Side-chain edits in a nanobody against a clostridial DUF2508 protein

A tryptophan stands out in the helical binding site of the DUF2508 domain-containing protein from Clostridia, because every CDR loop of the starting nanobody reaches it. All structures and binding effects described here are computed, and none is measured by experiment.

Target sequence: MKLFQRGKGAEEDIYRRLSFDPDSNTLVEEIAQARQEIEDAYENFQNASDPDLIDCYIYRGNAAWKRYRFLLRQAKMI

Starting nanobody: EVQLVESGGRLVRTGGSLRLSCAASGFTSSDYLMGWFRQAPGKEREVVAAIVIDIPVAWHADFVKGRFTISRDNAKNTVYLQMNSLKPEDTAVYYCAAADDPPNPLSPEDYDYWGQGTQVTVSS

Folding the sequences together gives this model.
Amino acid sequence: MKLFQRGKGAEEDIYRRLSFDPDSNTLVEEIAQARQEIEDAYENFQNASDPDLIDCYIYRGNAAWKRYRFLLRQAKMI
Amino acid sequence: EVQLVESGGRLVRTGGSLRLSCAASGFTSSDYLMGWFRQAPGKEREVVAAIVIDIPVAWHADFVKGRFTISRDNAKNTVYLQMNSLKPEDTAVYYCAAADDPPNPLSPEDYDYWGQGTQVTVSS
């Protein structure tokens, strides 16, 4: 069963657990980067009007989302 | 099993406001996308707004920008559509939809789960 998370709470639970382990700083940074890439993609595609540019940001957002999901799984296995 | 239940649709006058709700249950993950769609008689279903649940970023169609706002309450597993400055052309059945594999948020074909719809009617 996957973790029951609501909104921002999923990352914060992971960050809280990992904050006791300074060797996990790289993973925390990668999770934050992937989250930011999703947010940036949505902002950019909201503001774009060219269809190819809209698609570009949708693809980039989805790639970042897949990476975000992967990183969260890695964090839960530590 | 995933279930989406819309509520809040009713008759309102032009210029009025209405808030739609979509209660979600049965998801095993918090990293899914939810959207509002609408379908007027004789027209194709069209995307109105979308929101990522785990990362609260949202998109709104240009024809509702500044008038409608999608939002979420994760404690209640509920997504809302606040509809202001309603016009007769907003008359439609409004559907809540969800996808748990990253979709094209603008494409109804990419959403895996659908509610039954709630009727919004805007009178002159």

Numbering runs sequentially along each chain and follows no antibody scheme. The tryptophan is target W65, with the basic K66 and R69 nearby. The binder's CDR1 meets target W65 and R69, its CDR2 covers a patch around target Y42 and Y68, and its CDR3 stretches from the basic pair to target F45 and I58. Each candidate is an edit of the binder, made on the best design so far and compared with it.

1. Q: In CDR3, P103 forms a backbone hydrogen bond with target N62. What does P103M do? A: Predicted binding is reduced, and the starting design stays. The candidate has no reliable pose, so the methionine's contacts are unknown. Proline restricts the backbone and may hold the loop in position for that hydrogen bond.

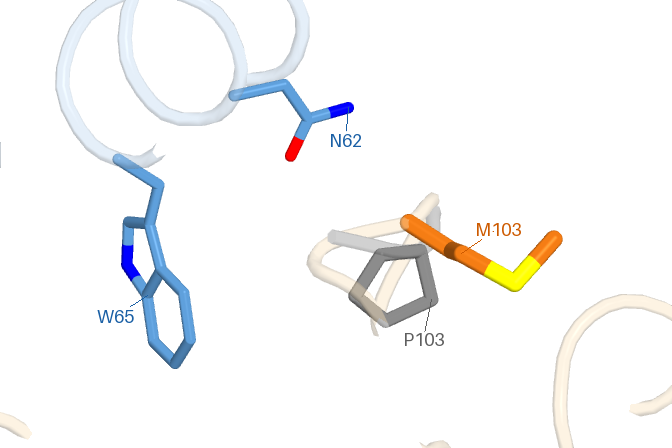
P103M, with the old side chain in gray, the new one in orange, and target N62 and W65 in blue. The close-ups each come from a single predicted structure, whose polar contacts are dashed; a bond that most other predictions lack is treated as absent in the text.

2. Q: Further along CDR3, P105 rests against target F45 and I58. How does P105F fare? A: It is far inferior by the score, and its placement on the target is uncertain. Phenylalanine is also nonpolar, but it probably needs more room than this spot offers, and it gives up proline's hold on the loop's shape.

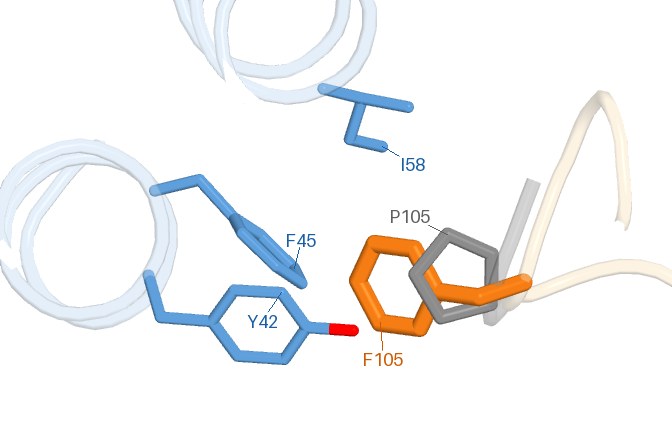
P105F laid onto the earlier design's pose, beside target Y42, F45 and I58.

3. Q: CDR3 residue L106 shares that patch of target F45 and I58. What follows from L106D? A: Predicted binding is greatly reduced, and no trustworthy arrangement of the complex emerges. A likely reason is that aspartate would have to shed water to sit against nonpolar side chains that offer its charge no partner.

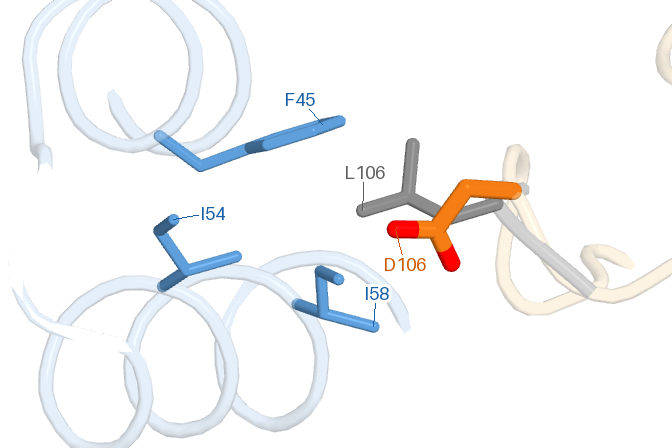
L106D superimposed on the earlier design's pose, with target F45, I54 and I58.

4. Q: S29 in CDR1 only grazes target L3. Does S29G make a difference? A: The candidate is inferior by the score and cannot be positioned with confidence. So faint a contact does not explain the loss, though glycine might make the loop more mobile.

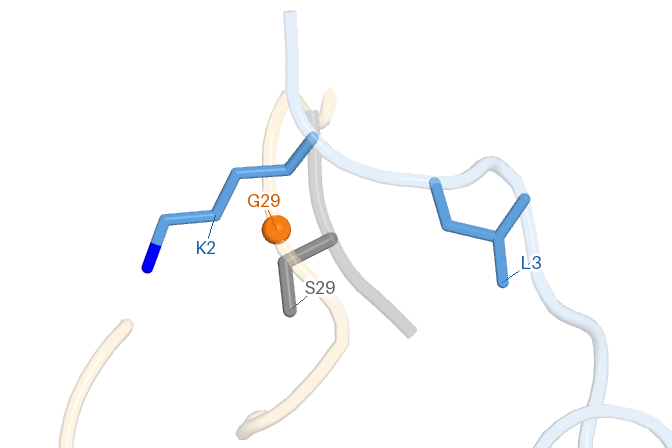
S29G placed on the earlier design's pose, near target K2 and L3.

5. Q: P102 in CDR3 nestles among target N62, W65 and K66. What happens with P102E? A: Predicted binding is reduced, and the glutamate's contacts remain unresolved. An acid might seem suited to the nearby lysine, but proline's compact, rigid ring is plausibly worth more here than an added charge.

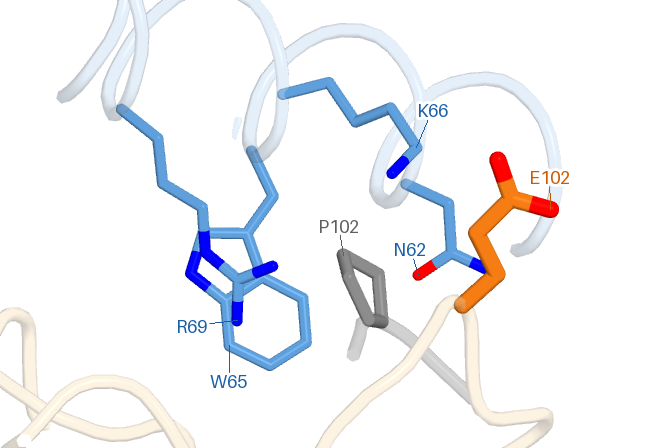
P102E among target N62, W65, K66 and R69.

6. Q: L33 in CDR1 lies against target W65. What is the effect of L33F? A: Predicted binding is essentially unchanged, so the edit is not carried forward. The phenylalanine also meets target W65, while binder D31 gains packing against that tryptophan and a backbone hydrogen bond to target R69. An aromatic ring appears to be tolerated, but the extra contacts bring no clear advantage.

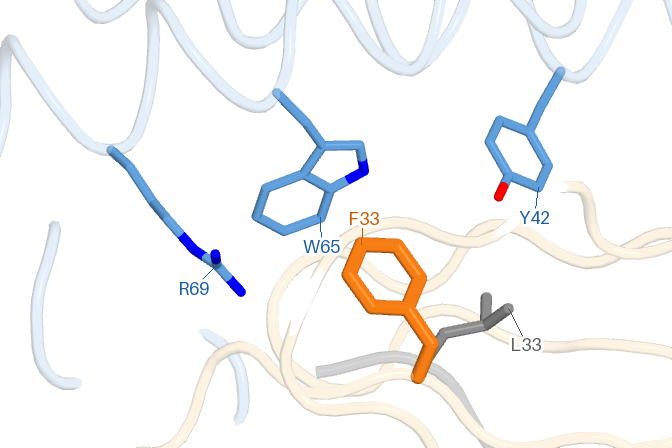
L33F with target Y42, W65 and R69.

7. Q: In CDR2, I55 sits against target R35, I38, E39 and Y68. How does I55D compare? A: It is far inferior by the score, with no dependable pose. Aspartate could in principle pair with target R35, but it probably sacrifices nonpolar packing against target I38 and Y68 and may be repelled by target E39.

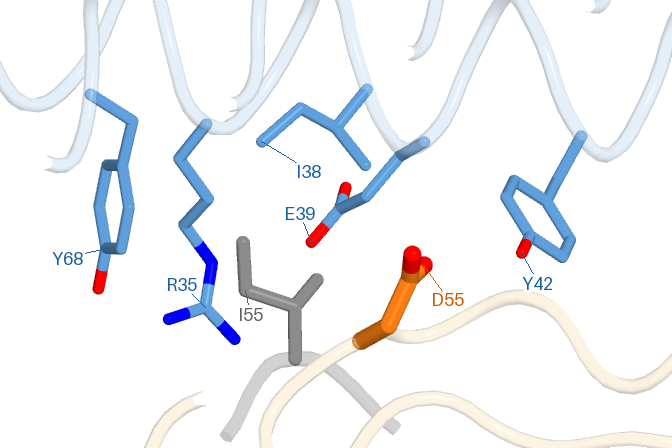
I55D laid onto the earlier design's pose, amid target R35, I38, E39, Y42 and Y68.

8. Q: D54, also in CDR2, makes a hydrogen bond to target Y68. What does D54L do? A: Predicted binding is improved, and this becomes the best design so far. The leucine packs against target Y68. Elsewhere, binder D31 gains a hydrogen bond to target W65 and a backbone hydrogen bond to target R69, which binder P102 now touches too. The tyrosine seems better served by a nonpolar neighbor than by a charged one that is costly to take out of water.

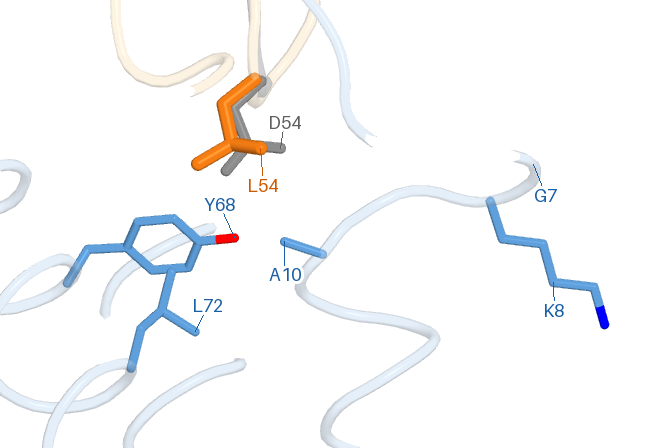
D54L with target G7, K8, A10, Y68 and L72.

9. Q: CDR2 residue V57 contacts target E39 and Y42. Where does V57H stand? A: Predicted binding is sharply reduced, and the histidine's partners cannot be assigned. Its larger, more polar ring may fit poorly in a space that suits a small branched side chain.

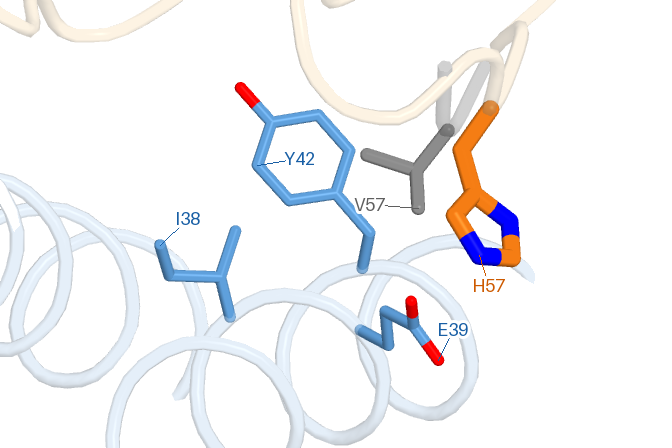
V57H beside target I38, E39 and Y42.

10. Q: In the best design so far, S30 of CDR1 hydrogen-bonds to the backbone of target L3 and F4. What comes of S30D? A: The candidate is superior by the score, so D30 is carried forward along with L54. The aspartate keeps no stable contact with the target, leaving the gain unexplained by contacts. A longer-range attraction to the target's basic residues is one possibility.

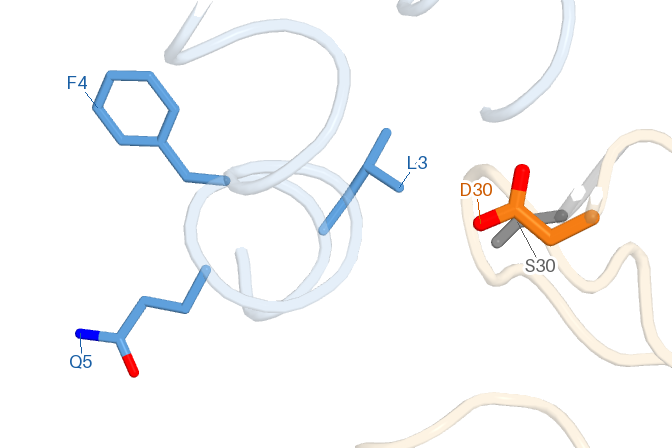
S30D near target L3, F4 and Q5.

11. Q: D101 in CDR3 forms a salt bridge with target K66. What does D101N change? A: Predicted binding is greatly reduced. The asparagine still hydrogen-bonds to target K66, but the salt bridge is gone, and binder P102 loses a backbone hydrogen bond to target N62. Because aspartate and asparagine are so close in size, the negative charge is probably what matters.

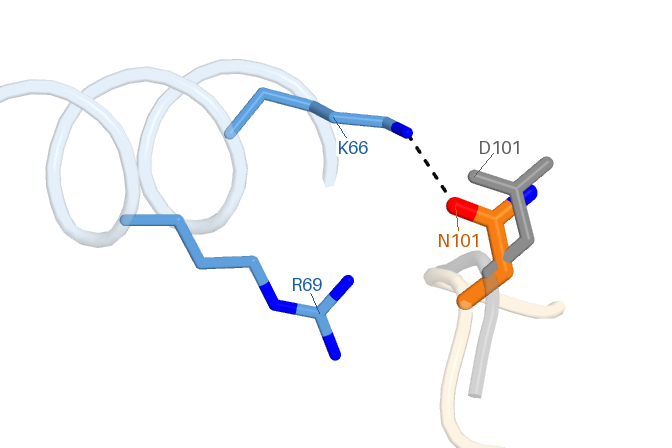
D101N facing target K66 and R69.

12. Q: Y32 in CDR1 makes only glancing contact with target W65. How does Y32L fare? A: By the score it is far inferior. The leucine and binder F27 now lie against target L3, and binder M34 and N74 meet target F4. Meanwhile, binder D31 loses its hydrogen bond to target W65, and binder P102 parts from target R69. The tyrosine may brace the loops at the main site, a role that new contacts near the target's N-terminus apparently cannot replace.

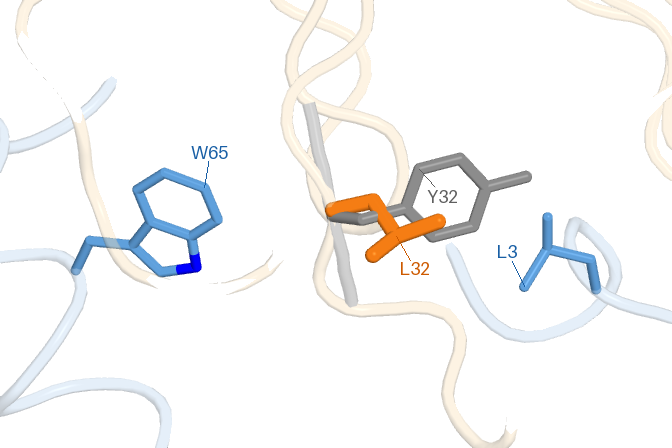
Y32L with target L3 and W65.

13. Q: L106F puts an aromatic ring where the CDR3 leucine meets target F45 and I58. What is the result? A: Predicted binding is strongly reduced, and the model settles on no convincing pose. Taken with L106D, this suggests that the position needs leucine's shape as well as its nonpolar character.

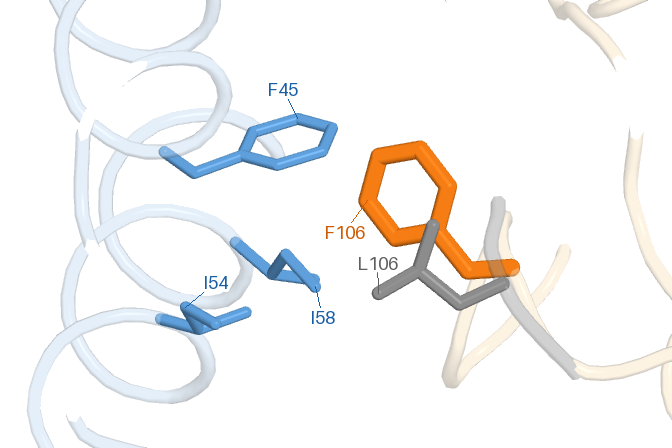
L106F overlaid on the earlier design's pose, with target F45, I54 and I58.

14. Q: L106Y offers a ring with a hydroxyl in place of the same leucine, against target F45 and I58. How does it compare? A: It too is far inferior by the score. The tyrosine contacts target I54 and I58 but leaves F45. Binder V57 loses its contact with target E39, and backbone hydrogen bonds disappear between binder H60 and target Q46 and between binder P102 and target N62. The bulkier ring seems to disturb how the whole nanobody sits.

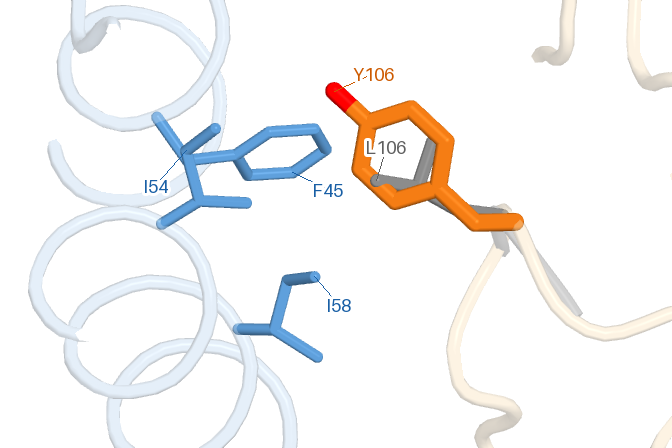
L106Y beside target F45, I54 and I58.

15. Q: Back in CDR1, L33 still rests on target W65. What happens with L33M? A: Predicted binding is improved, and M33 joins D30 and L54 in the best design so far. Methionine keeps the contact with target W65, while binder P102 loses its backbone hydrogen bond to target N62, so the contacts alone do not account for the gain. A flexible, unbranched chain may follow the tryptophan's face more closely than leucine or phenylalanine can.

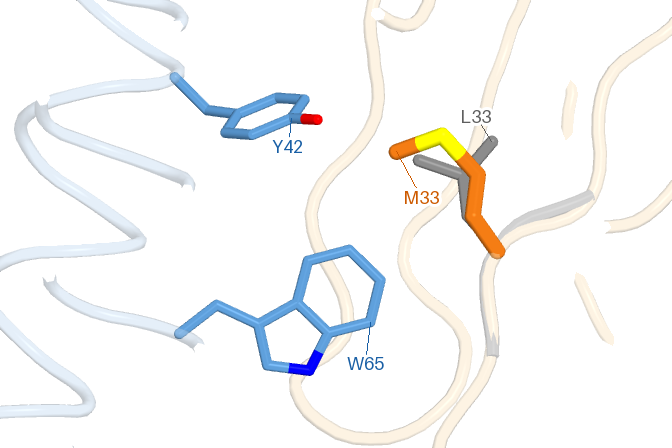
L33M next to target Y42 and W65.

16. Q: Binder L54 in CDR2 leans on target Y68. What is the effect of L54T? A: Predicted binding is much reduced. Threonine hardly reaches the tyrosine. Since leucine also outranks aspartate here, the position seems to need a side chain both long and nonpolar enough to cover the ring.

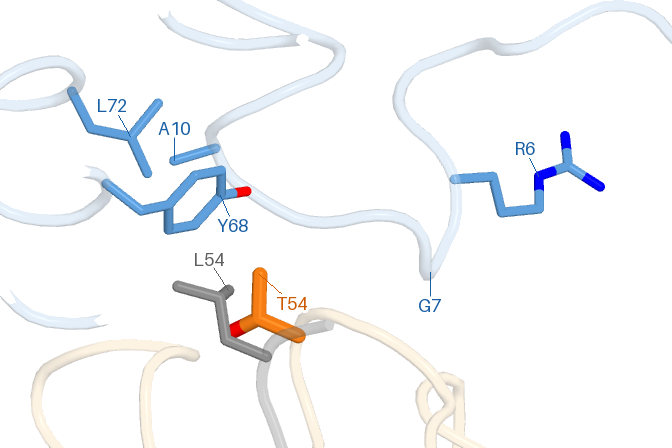
L54T with target R6, G7, A10, Y68 and L72.

17. Q: V52 in CDR2 touches both target Y42 and W65. Does V52T matter? A: The candidate is far inferior by the score, and its binding geometry is uncertain. Threonine has nearly valine's shape, with a hydroxyl in place of a methyl, so the likely cost is a polar group set against these aromatic side chains.

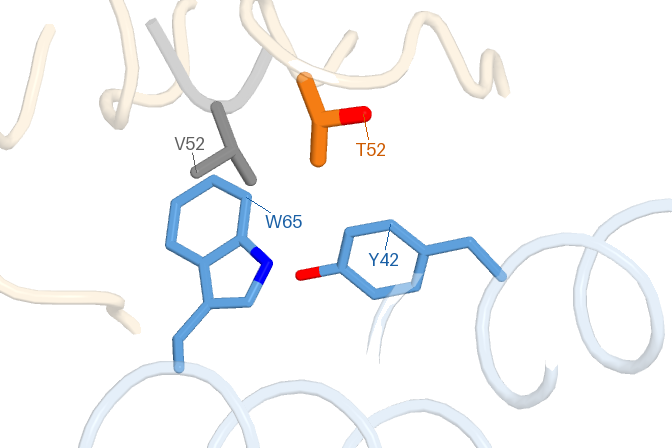
V52T with target Y42 and W65.

18. Q: D31 in CDR1 has a hydrogen bond to target W65 and a salt bridge to target R69. What follows from D31F? A: Predicted binding is heavily reduced, with no pose reliable enough to show new contacts. Phenylalanine's side chain can make neither polar interaction, which probably outweighs any stacking it might offer.

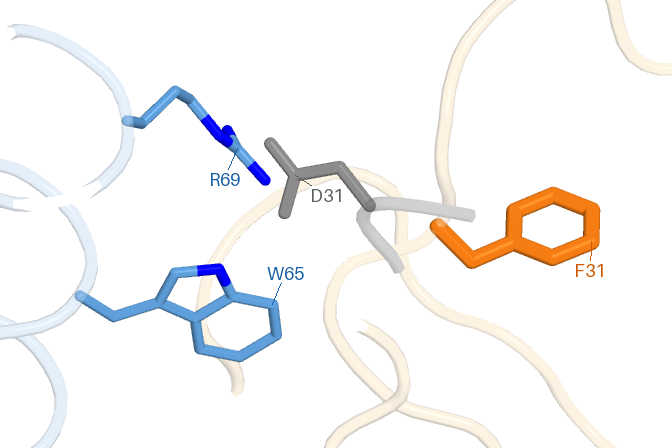
D31F set onto the earlier design's pose, beside target W65 and R69.

19. Q: P103 in CDR3 now lies against target W65 while keeping its backbone hydrogen bond to target N62. How does P103L fare? A: It is far inferior by the score, and where the leucine sits is unclear. As with P103M, a larger nonpolar side chain does not stand in for proline, which suggests that the backbone constraint is important.

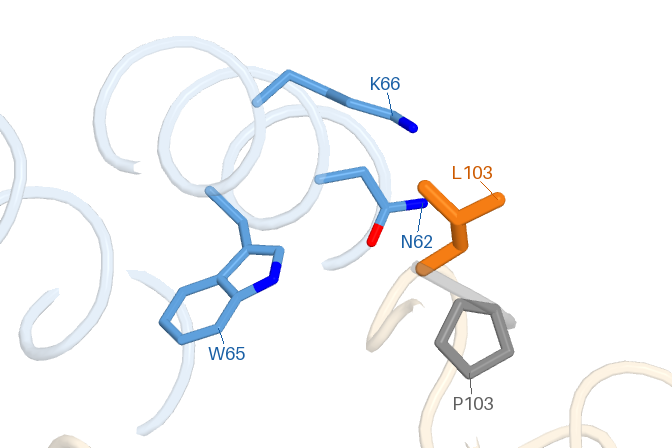
P103L among target N62, W65 and K66.

The best design overall carries S30D, L33M and D54L. It is far superior to the starting nanobody by the score, and its interface is predicted with confidence.

Final sequence: EVQLVESGGRLVRTGGSLRLSCAASGFTSDDYMMGWFRQAPGKEREVVAAIVILIPVAWHADFVKGRFTISRDNAKNTVYLQMNSLKPEDTAVYYCAAADDPPNPLSPEDYDYWGQGTQVTVSS

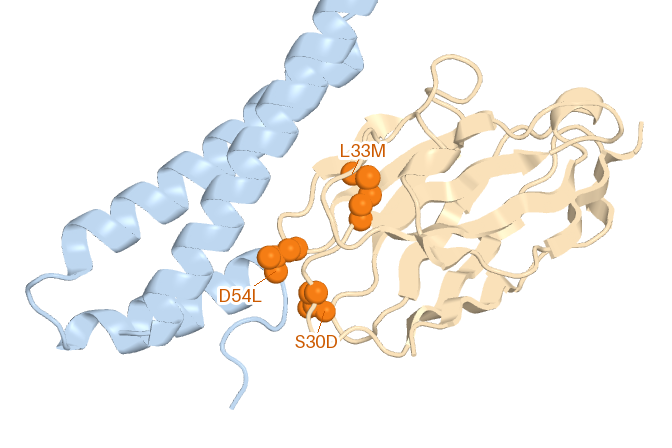
The whole final complex, with the target in pale blue, the binder in pale orange, and the side chains changed by S30D, L33M and D54L as orange spheres.

Over the target's aromatic residues, the predictions favor closely fitting nonpolar side chains. Binder M33 and V52 cover target W65, binder L54 and I55 cover target Y68, and binder V52 and V57 meet target Y42. Binder P105 and L106 lie on target F45 and I58. Binder W59, H60, D100 and N104 also make contacts, but no candidate tests them.

At the basic patch, the predictions favor acids, with binder D31 paired to target R69 and binder D101 to target K66. Aspartate is also preferred to serine at binder position 30, though it has no steady partner. Binder P102, P103, S29 and Y32 are best kept, possibly because they shape the loops.

The predictions argue against polar or charged replacements at binder positions 52, 54, 55, 57 and 106, against aromatic rings at 105 and 106, and against removing either salt bridge. Overall, they favor a binder with well-sized nonpolar side chains on the helices, acids at the basic pair, and a CDR3 that keeps its interface prolines.